# Editing a nanobody against a bacterial beta flower protein

A tryptophan on a loop of the target sat at the center of this binding site, surrounded by nonpolar side chains from the binder. The target was a bacterial 4-fold beta flower domain-containing protein, possibly just one domain of it, and the binder was a nanobody (VHH).

Target sequence: MGLYTKNGRPLQVVNDKIYSKSGKIVGRIKGKNVYGTDGAYVGTIVSERLLYRSTYSGRRSSSFTAGNRMGTSKANRVKSALWGDEPNIPD

Starting nanobody: QLQLVESGGGLVQAGGSLRLSCTASGSTSKMGWFRQGPGKEREFVAVIEVSSGLTYYVDSVKGRFTISRDNAKNTLYLQMNSLKSEDTAVYYCAAMRRIGGRSKEYWGKGTRVTVSS

Predicted complex (target, then binder):
């Protein structure tokens, strides 16, 4: 139903933007990939999980500005066996 | 640089079986198989975690394909049974090796599997 990291940390999705559990901006969705406010690759969305893929790590998008938001109380999920690594995100 | 060499692809009739192999030139933390069919994006097929032996499969191959690894030979296998025409693809061996605290992905050249009716 929602988005989680590979290791099961909850994320918040608001339109094209992704926020951490605590409400800090993670990045913006462009296609299957997520890019941080500085335009740097953060991860790839597969089966409702955000995963880091080294194949895409050099990709970039335009920078943007976004404020933070309220946190969420969603619980962690179990780690996914999907191909990829845990992305670096705030929290 | 980790090198991956696949073998075992070929032409097989529907309902048949084929075994793919992939030998890695060094240590890996995970190994897996992906495939790319005509006009399609490369898709995940199966993965095995080297230390734990845990496996995971895409739903479309569960019960038909088995991923396994021979630790002594550093060789990954994919046993493909009950093959269907939709399994026709180039199959790629993939591996992860931890470098500098992150996993780096390595890819083989691929081996072609054609399933005829």
């Amino acid at each position: 139903m929602g988005l989680y990291t590979k290791n099961g940390r909850p994320l918040q999705v608001v339109n094209d933007k992704i926020y951490s559990k605590s409400g800090k901006i993670v990045g913006r969705i462009k296609g299957k990939n997520v890019y941080g406010t500085d335009g740097a690759y953060v991860g790839t969305i597969v089966s409702e999980r955000l995963l880091y893929r080294s194949t895409y790590s050099g990709r970039r998008s335009s920078s943007f500005t976004a404020g933070n938001r309220m946190g969420t109380s969603k619980a962690n999920r179990v780690k996914s066996a999907l191909w990829g690594d845990e992305p670096n995100i705030p929290d | 640089q980790l090198q991956l060499v696949e073998s075992g692809g070929g032409l097989v009739q529907a309902g048949g079986s084929l075994r793919l192999s992939c030998t890695a030139s060094g240590s890996t933390s995970k190994m897996g198989w992906f495939r790319q069919g005509p006009g399609k994006e490369r898709e995940f097929v199966a993965v095995i975690e080297v230390s734990s032996g845990l496996t995971y499969y895409v739903d479309s191959v569960k019960g038909r394909f088995t991923i396994s690894r021979d630790n002594a030979k550093n060789t990954l296998y994919l046993q493909m049974n009950s093959l269907k025409s939709e399994d026709t693809a180039v199959y790629y061996c993939a591996a992860m090796r931890r470098i500098g605290g992150r996993s780096k992905e390595y890819w083989g050249k691929g081996t072609r599997v054609t399933v005829s009716s």

Every complex here was modeled, and every binding outcome was predicted rather than measured. Numbering runs sequentially along each chain, without an antibody scheme.

At the start, that tryptophan, W83, lay against binder residues F34, V47, A94 and M96, while the nanobody's third binding loop, CDR3, made polar contacts nearby. Each design was built from and compared with the best so far, called the baseline.

## K30→R

Binder K30, at the end of CDR1, sat near another positive residue, target K6. Replacing it with arginine was predicted to be neutral, and lysine stayed. R30 lay close to both K6 and K79 of the target, so any repulsion probably persisted.

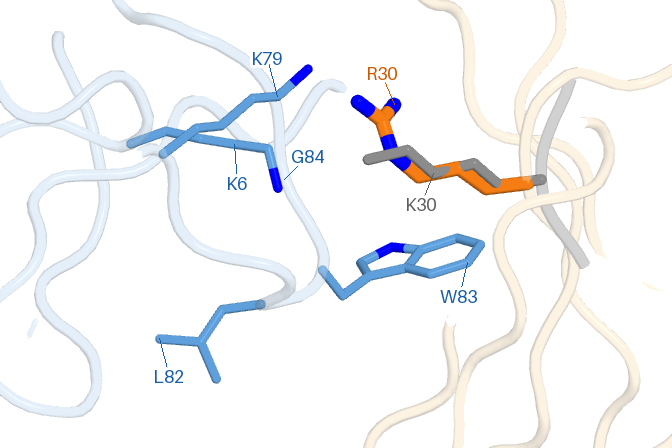
K30→R near target K6, K79 and W83, with the old side chain gray, the new one orange and target residues blue. The close-ups each come from a single predicted structure, whose polar contacts are dashed; the text follows the consensus of the predictions, so the two can differ.

## A95→Q

At the base of CDR3, binder A95 only grazed target W83. With glutamine there, the design ranked better and became the baseline. Q95 made just as little contact, but binder E105 now rested against W83, suggesting an indirect effect through the loop.

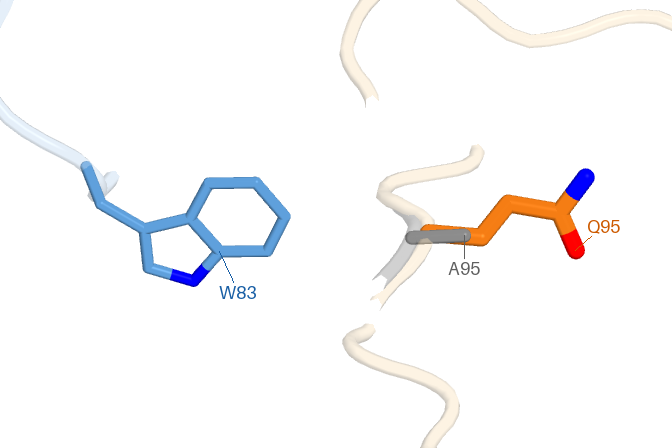
A95→Q beside target W83.

## A94→L and S103→L

Leucines replaced binder A94, which touched target W83, and S103, which hydrogen-bonded to target D85. The design ranked far worse and was dropped. It could not be placed reliably on the target. Crowding of W83 and loss of a polar partner for D85 were both plausible causes.

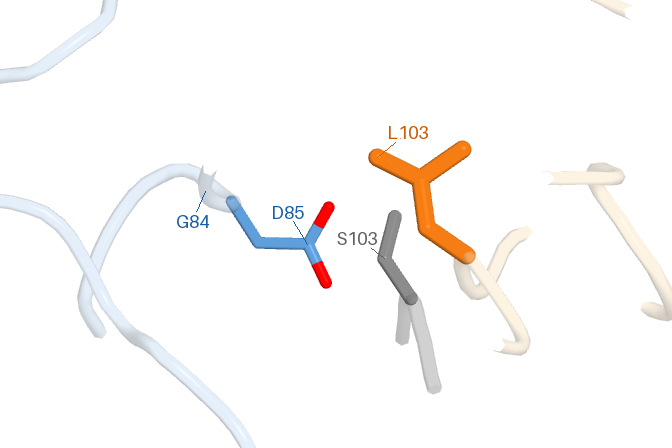
S103→L beside target G84 and D85.

## E105→S

Binder E105, here shortened to serine, had formed a salt bridge with target R53 and hydrogen bonds with S54, T55 and W83. Predicted affinity decreased sharply, so glutamate stayed. No dependable complex emerged. Serine probably lacked the reach and charge to tie these target residues together.

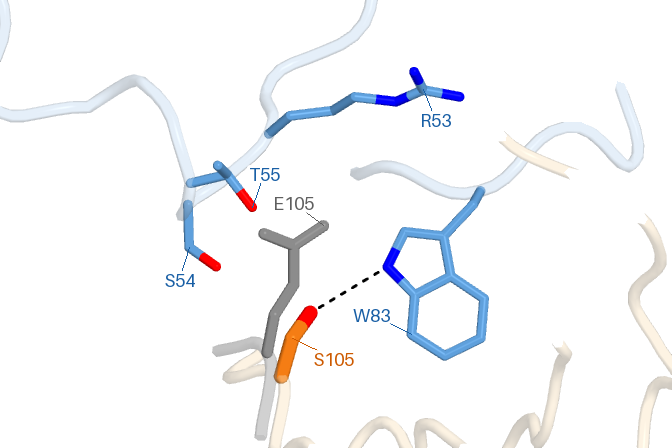
E105→S with target R53, S54, T55 and W83.

## G32→L

Leucine took the place of binder G32, which lay at the fringe of target W83. This design came out far behind in the prediction and was set aside. Its binding geometry was uncertain, but the absence of a side chain on glycine may have left room that the tryptophan or its neighbors needed.

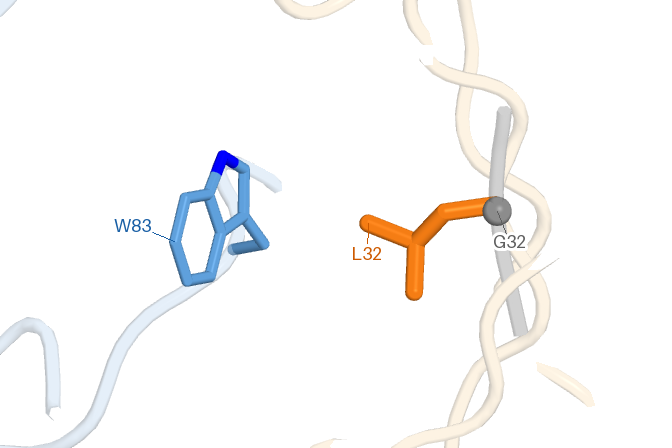
G32→L next to target W83.

## Y56→V

Just past CDR2, binder Y56 lay against target A81 and L82. With valine instead, the design ranked far worse, and the baseline held. No convincing bound arrangement was found. A short, branched side chain probably could not cover this stretch of loop as the tyrosine ring had.

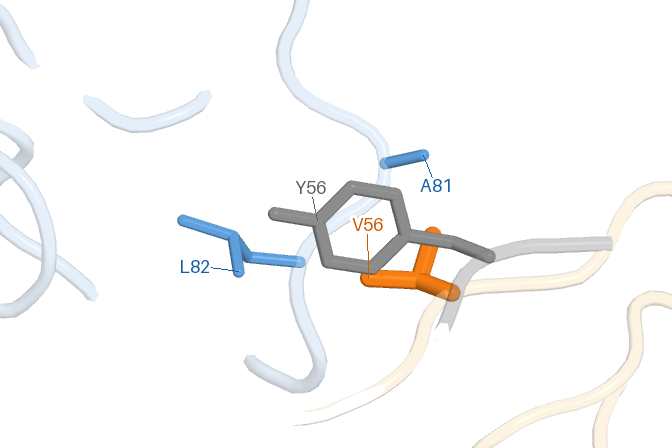
Y56→V alongside target A81 and L82.

## G101→R and R102→I

These edits shifted an arginine one place along CDR3 and left isoleucine behind. Binder G101 had no consistent target contact, while R102 leaned on target Y52 and hydrogen-bonded to the E86 backbone. The pair was predicted to be strongly deleterious and was discarded. Without a trustworthy complex, losing R102's contacts and losing glycine's flexibility both remained possible explanations.

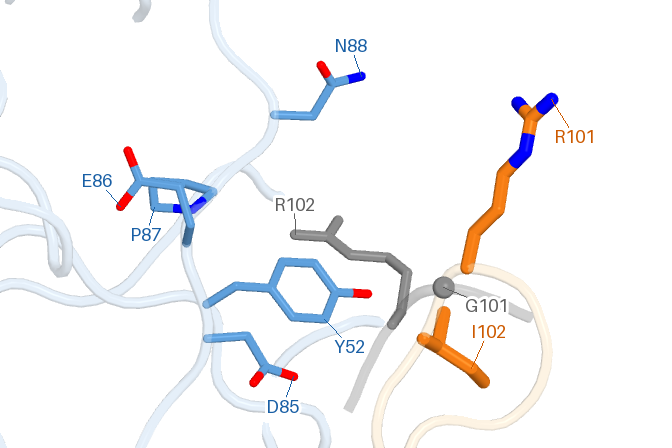
G101→R and R102→I near target Y52, E86 and N88.

## E49→Y

Binder E49, in CDR2, had no regular partner on the target and was changed to tyrosine. Predicted affinity increased, and the edit joined A95→Q in the baseline.

Y49 packed against target A81 and hydrogen-bonded to K6 and the backbone of A81 and L82. Binder K30 also gained contact with W83. Tyrosine likely suited this spot because its ring could cover nonpolar surface while its hydroxyl reached the loop's exposed backbone.

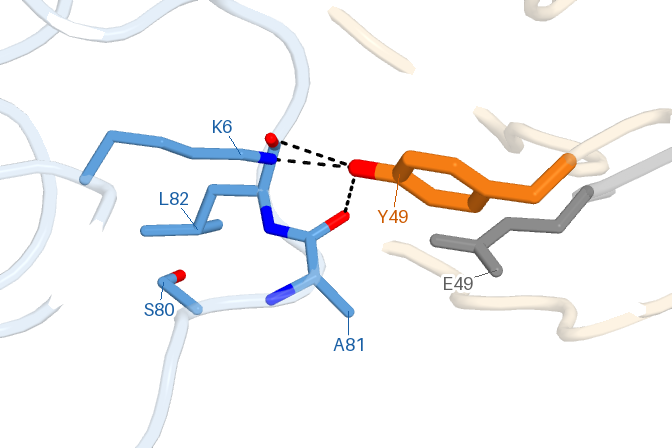
E49→Y with target K6, S80, A81 and L82.

## Y56→L and A94→M

Leucine replaced binder Y56, against target A81 and L82, and methionine replaced A94, against W83. The result ranked far worse and was not kept. Its position on the target was unresolved. Both new residues were hydrophobic, which suggested that shape mattered at one or both sites.

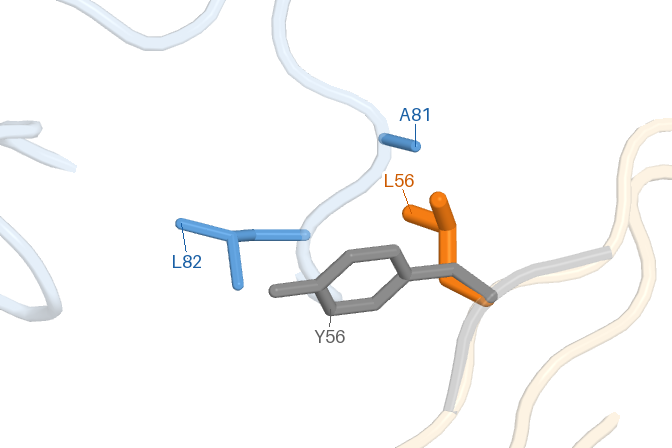
Y56→L near target A81 and L82, with the variant laid onto the earlier design's pose.

## V47→F

Binder V47, part of the framework surface around target W83, was enlarged to phenylalanine. The design ranked about level, so valine remained. F47 still touched W83, but binder F44 no longer did, and Y49 lost its hydrogen bonds to target K6 and the A81 backbone. Whatever the larger ring added may have been offset by disturbing its neighbors.

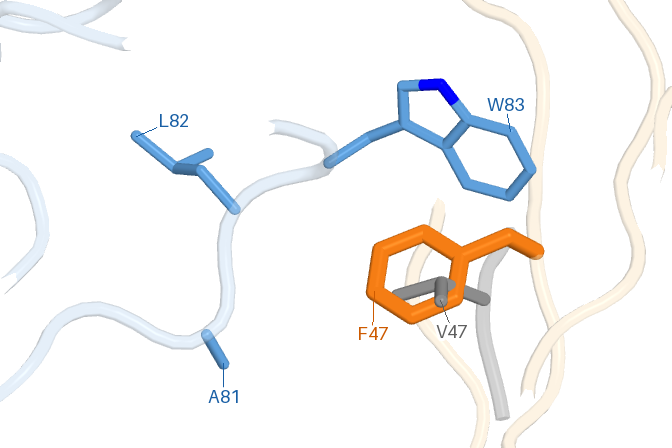
V47→F beside target A81, L82 and W83.

## Y56→L and S103→F

This design put leucine at binder Y56, which contacted target A81 and L82, and phenylalanine at S103, which hydrogen-bonded to D85. It fell far behind in the prediction, leaving the baseline unchanged. The modeled complex was unreliable. Either the missing ring at 56 or a bulky nonpolar group beside the aspartate could have been responsible.

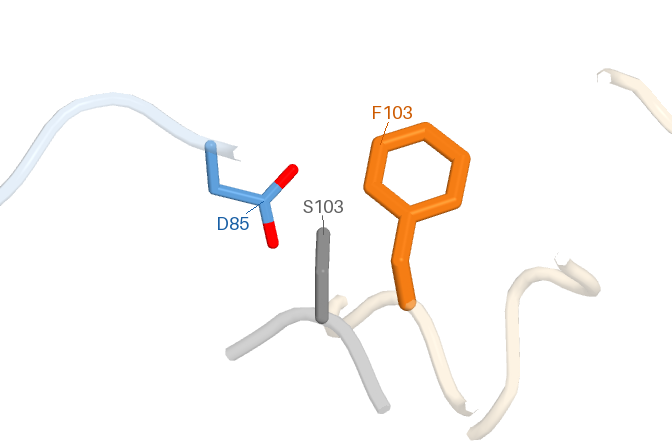
S103→F next to target D85.

## V47→T and R102→G

Binder V47, touching target W83, became threonine, and R102, touching target Y52, became glycine. A large decrease in predicted affinity followed, and neither edit was kept. No clear binding mode emerged. Added polarity beside W83 may have hurt, as may a looser CDR3 stripped of its Y52 contact.

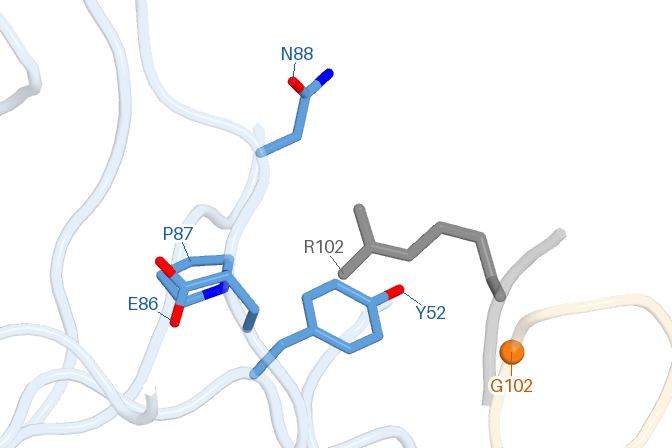
R102→G with target Y52, E86, P87 and N88.

## K30→M and Q95→A

Methionine replaced binder K30, which touched target W83 but sat near the like charge of K6. Q95, still marginal to W83, reverted to alanine. The design came out ahead in the prediction and became the baseline.

M30 kept the W83 contact without the charge. Elsewhere, binder E41 lost a salt bridge to target K32, and E105 lost its salt bridge to R53 and a hydrogen bond to S54. Relief of repulsion may have outweighed those losses, although neither edit was tested alone on this baseline.

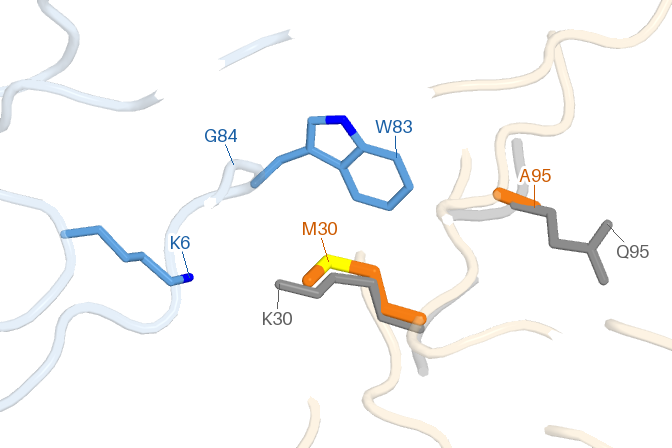
K30→M and Q95→A with target K6, W83 and G84.

## M96→K and K104→P

Binder M96, lying against target W83 and G84, became lysine, while K104, which only brushed S54, became proline. Together the edits were predicted to be highly deleterious and were dropped. The design had no credible placement. A charge beside the tryptophan or a constrained CDR3 backbone could each have contributed.

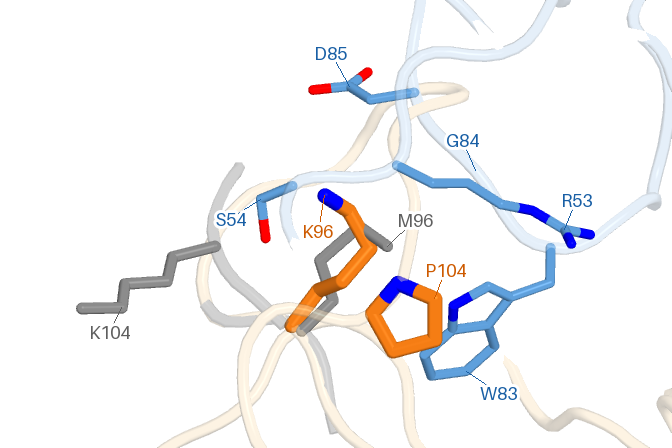
M96→K and K104→P near target S54, W83 and G84, overlaid on the earlier design's pose.

## K104→Y

Tyrosine replaced binder K104, whose contact with target S54 was minimal. The design ranked far worse, and lysine was retained. No reliable complex was obtained, and the old contacts did not explain so large an effect.

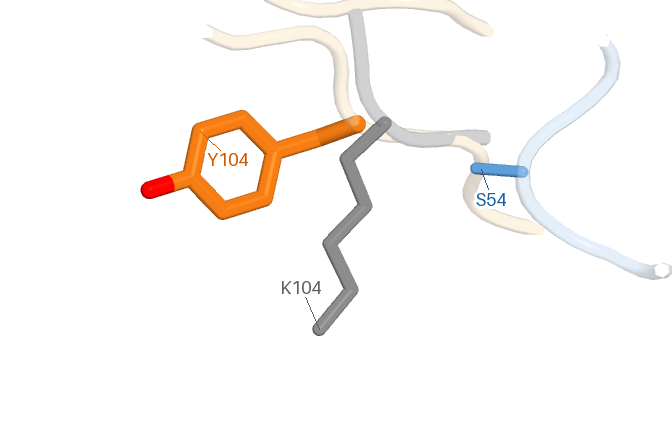
K104→Y beside target S54, superimposed on the earlier design's pose.

## E105→D

Binder E105 lay against target R53 and hydrogen-bonded to S54, T55 and W83. Aspartate offered the same charge on a side chain one carbon shorter. Predicted affinity decreased, and the baseline stood.

D105 kept hydrogen bonds to S54 and W83 and packed against the latter, but lost R53 and T55. Binder F44 also lost contact with W83, as did Y56 with target L82, and Y49 lost its hydrogen bond to the L82 backbone. Charge alone apparently could not substitute for reach.

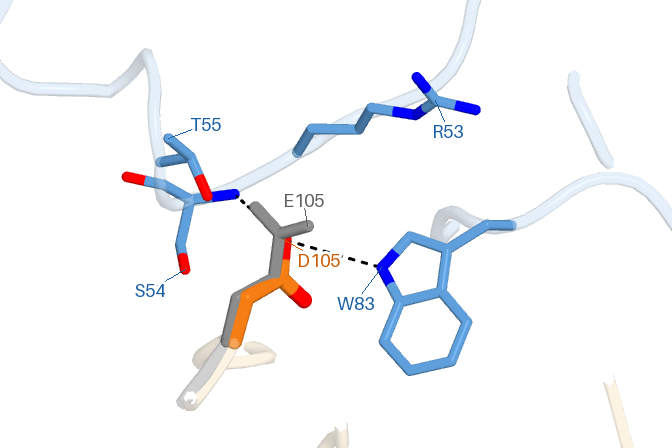
E105→D among target R53, S54, T55 and W83.

## K104→P

Here proline at binder K104, on the edge of target S54, was the only edit. The design came out far behind in the prediction and was discarded. Its bound structure remained uncertain. Proline alone could therefore account for the earlier paired result, leaving M96→K unjudged. Since tyrosine also fared badly, lysine may have supported the loop's shape or charge balance in ways its target contacts did not show.

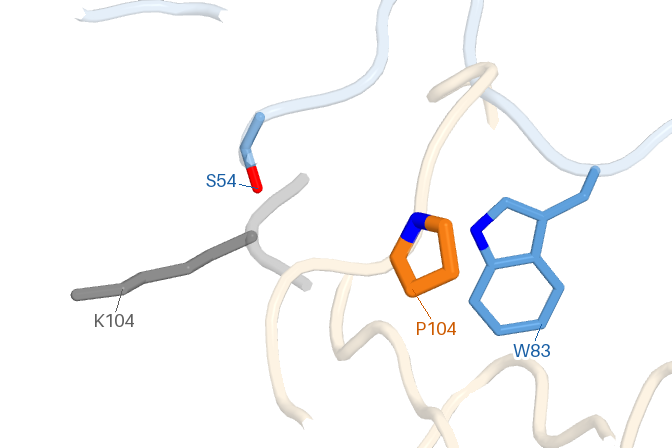
K104→P near target S54 and W83, placed on the earlier design's pose.

## The resulting nanobody

The best design overall: QLQLVESGGGLVQAGGSLRLSCTASGSTSMMGWFRQGPGKEREFVAVIYVSSGLTYYVDSVKGRFTISRDNAKNTLYLQMNSLKSEDTAVYYCAAMRRIGGRSKEYWGKGTRVTVSS

It differed from the start by K30→M and E49→Y, ranked far better, and had a confidently predicted interface.

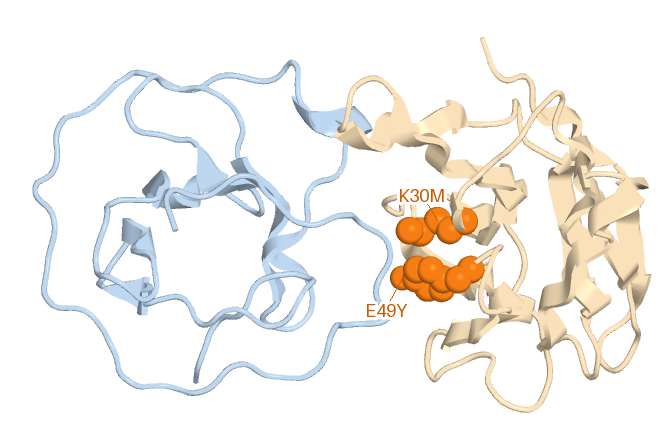
The whole final complex, with the target pale blue, the binder pale orange and the side chains changed from the start as orange spheres.

## What this target wants from a binder

The predictions favored a nonpolar pocket for target W83, built from binder M30, F34, F44, V47, A94 and M96. The best design had an uncharged residue at 30, near target K6, and small residues at 32 and 94, although 94 was only enlarged alongside other edits. Position 47 tolerated phenylalanine without gain.

Beside the pocket, they favored tyrosines at binder 49 and 56 to cover target A81 and L82, with Y49 adding hydrogen bonds.

Along the polar rim, they favored the full length of glutamate at binder 105, reaching target R53, S54, T55 and W83. The final model also paired binder R98 and S103 with target D85, R102 with Y52, and W107 with T55, though none of those binder residues was edited alone.

The clearest things to avoid, by these predictions, were bulk at binder 32, a small aliphatic residue at 56, a shorter side chain at 105, and proline or tyrosine at 104. Both G32 and K104 hardly met the target, so sparse contact did not mean a position was free to change.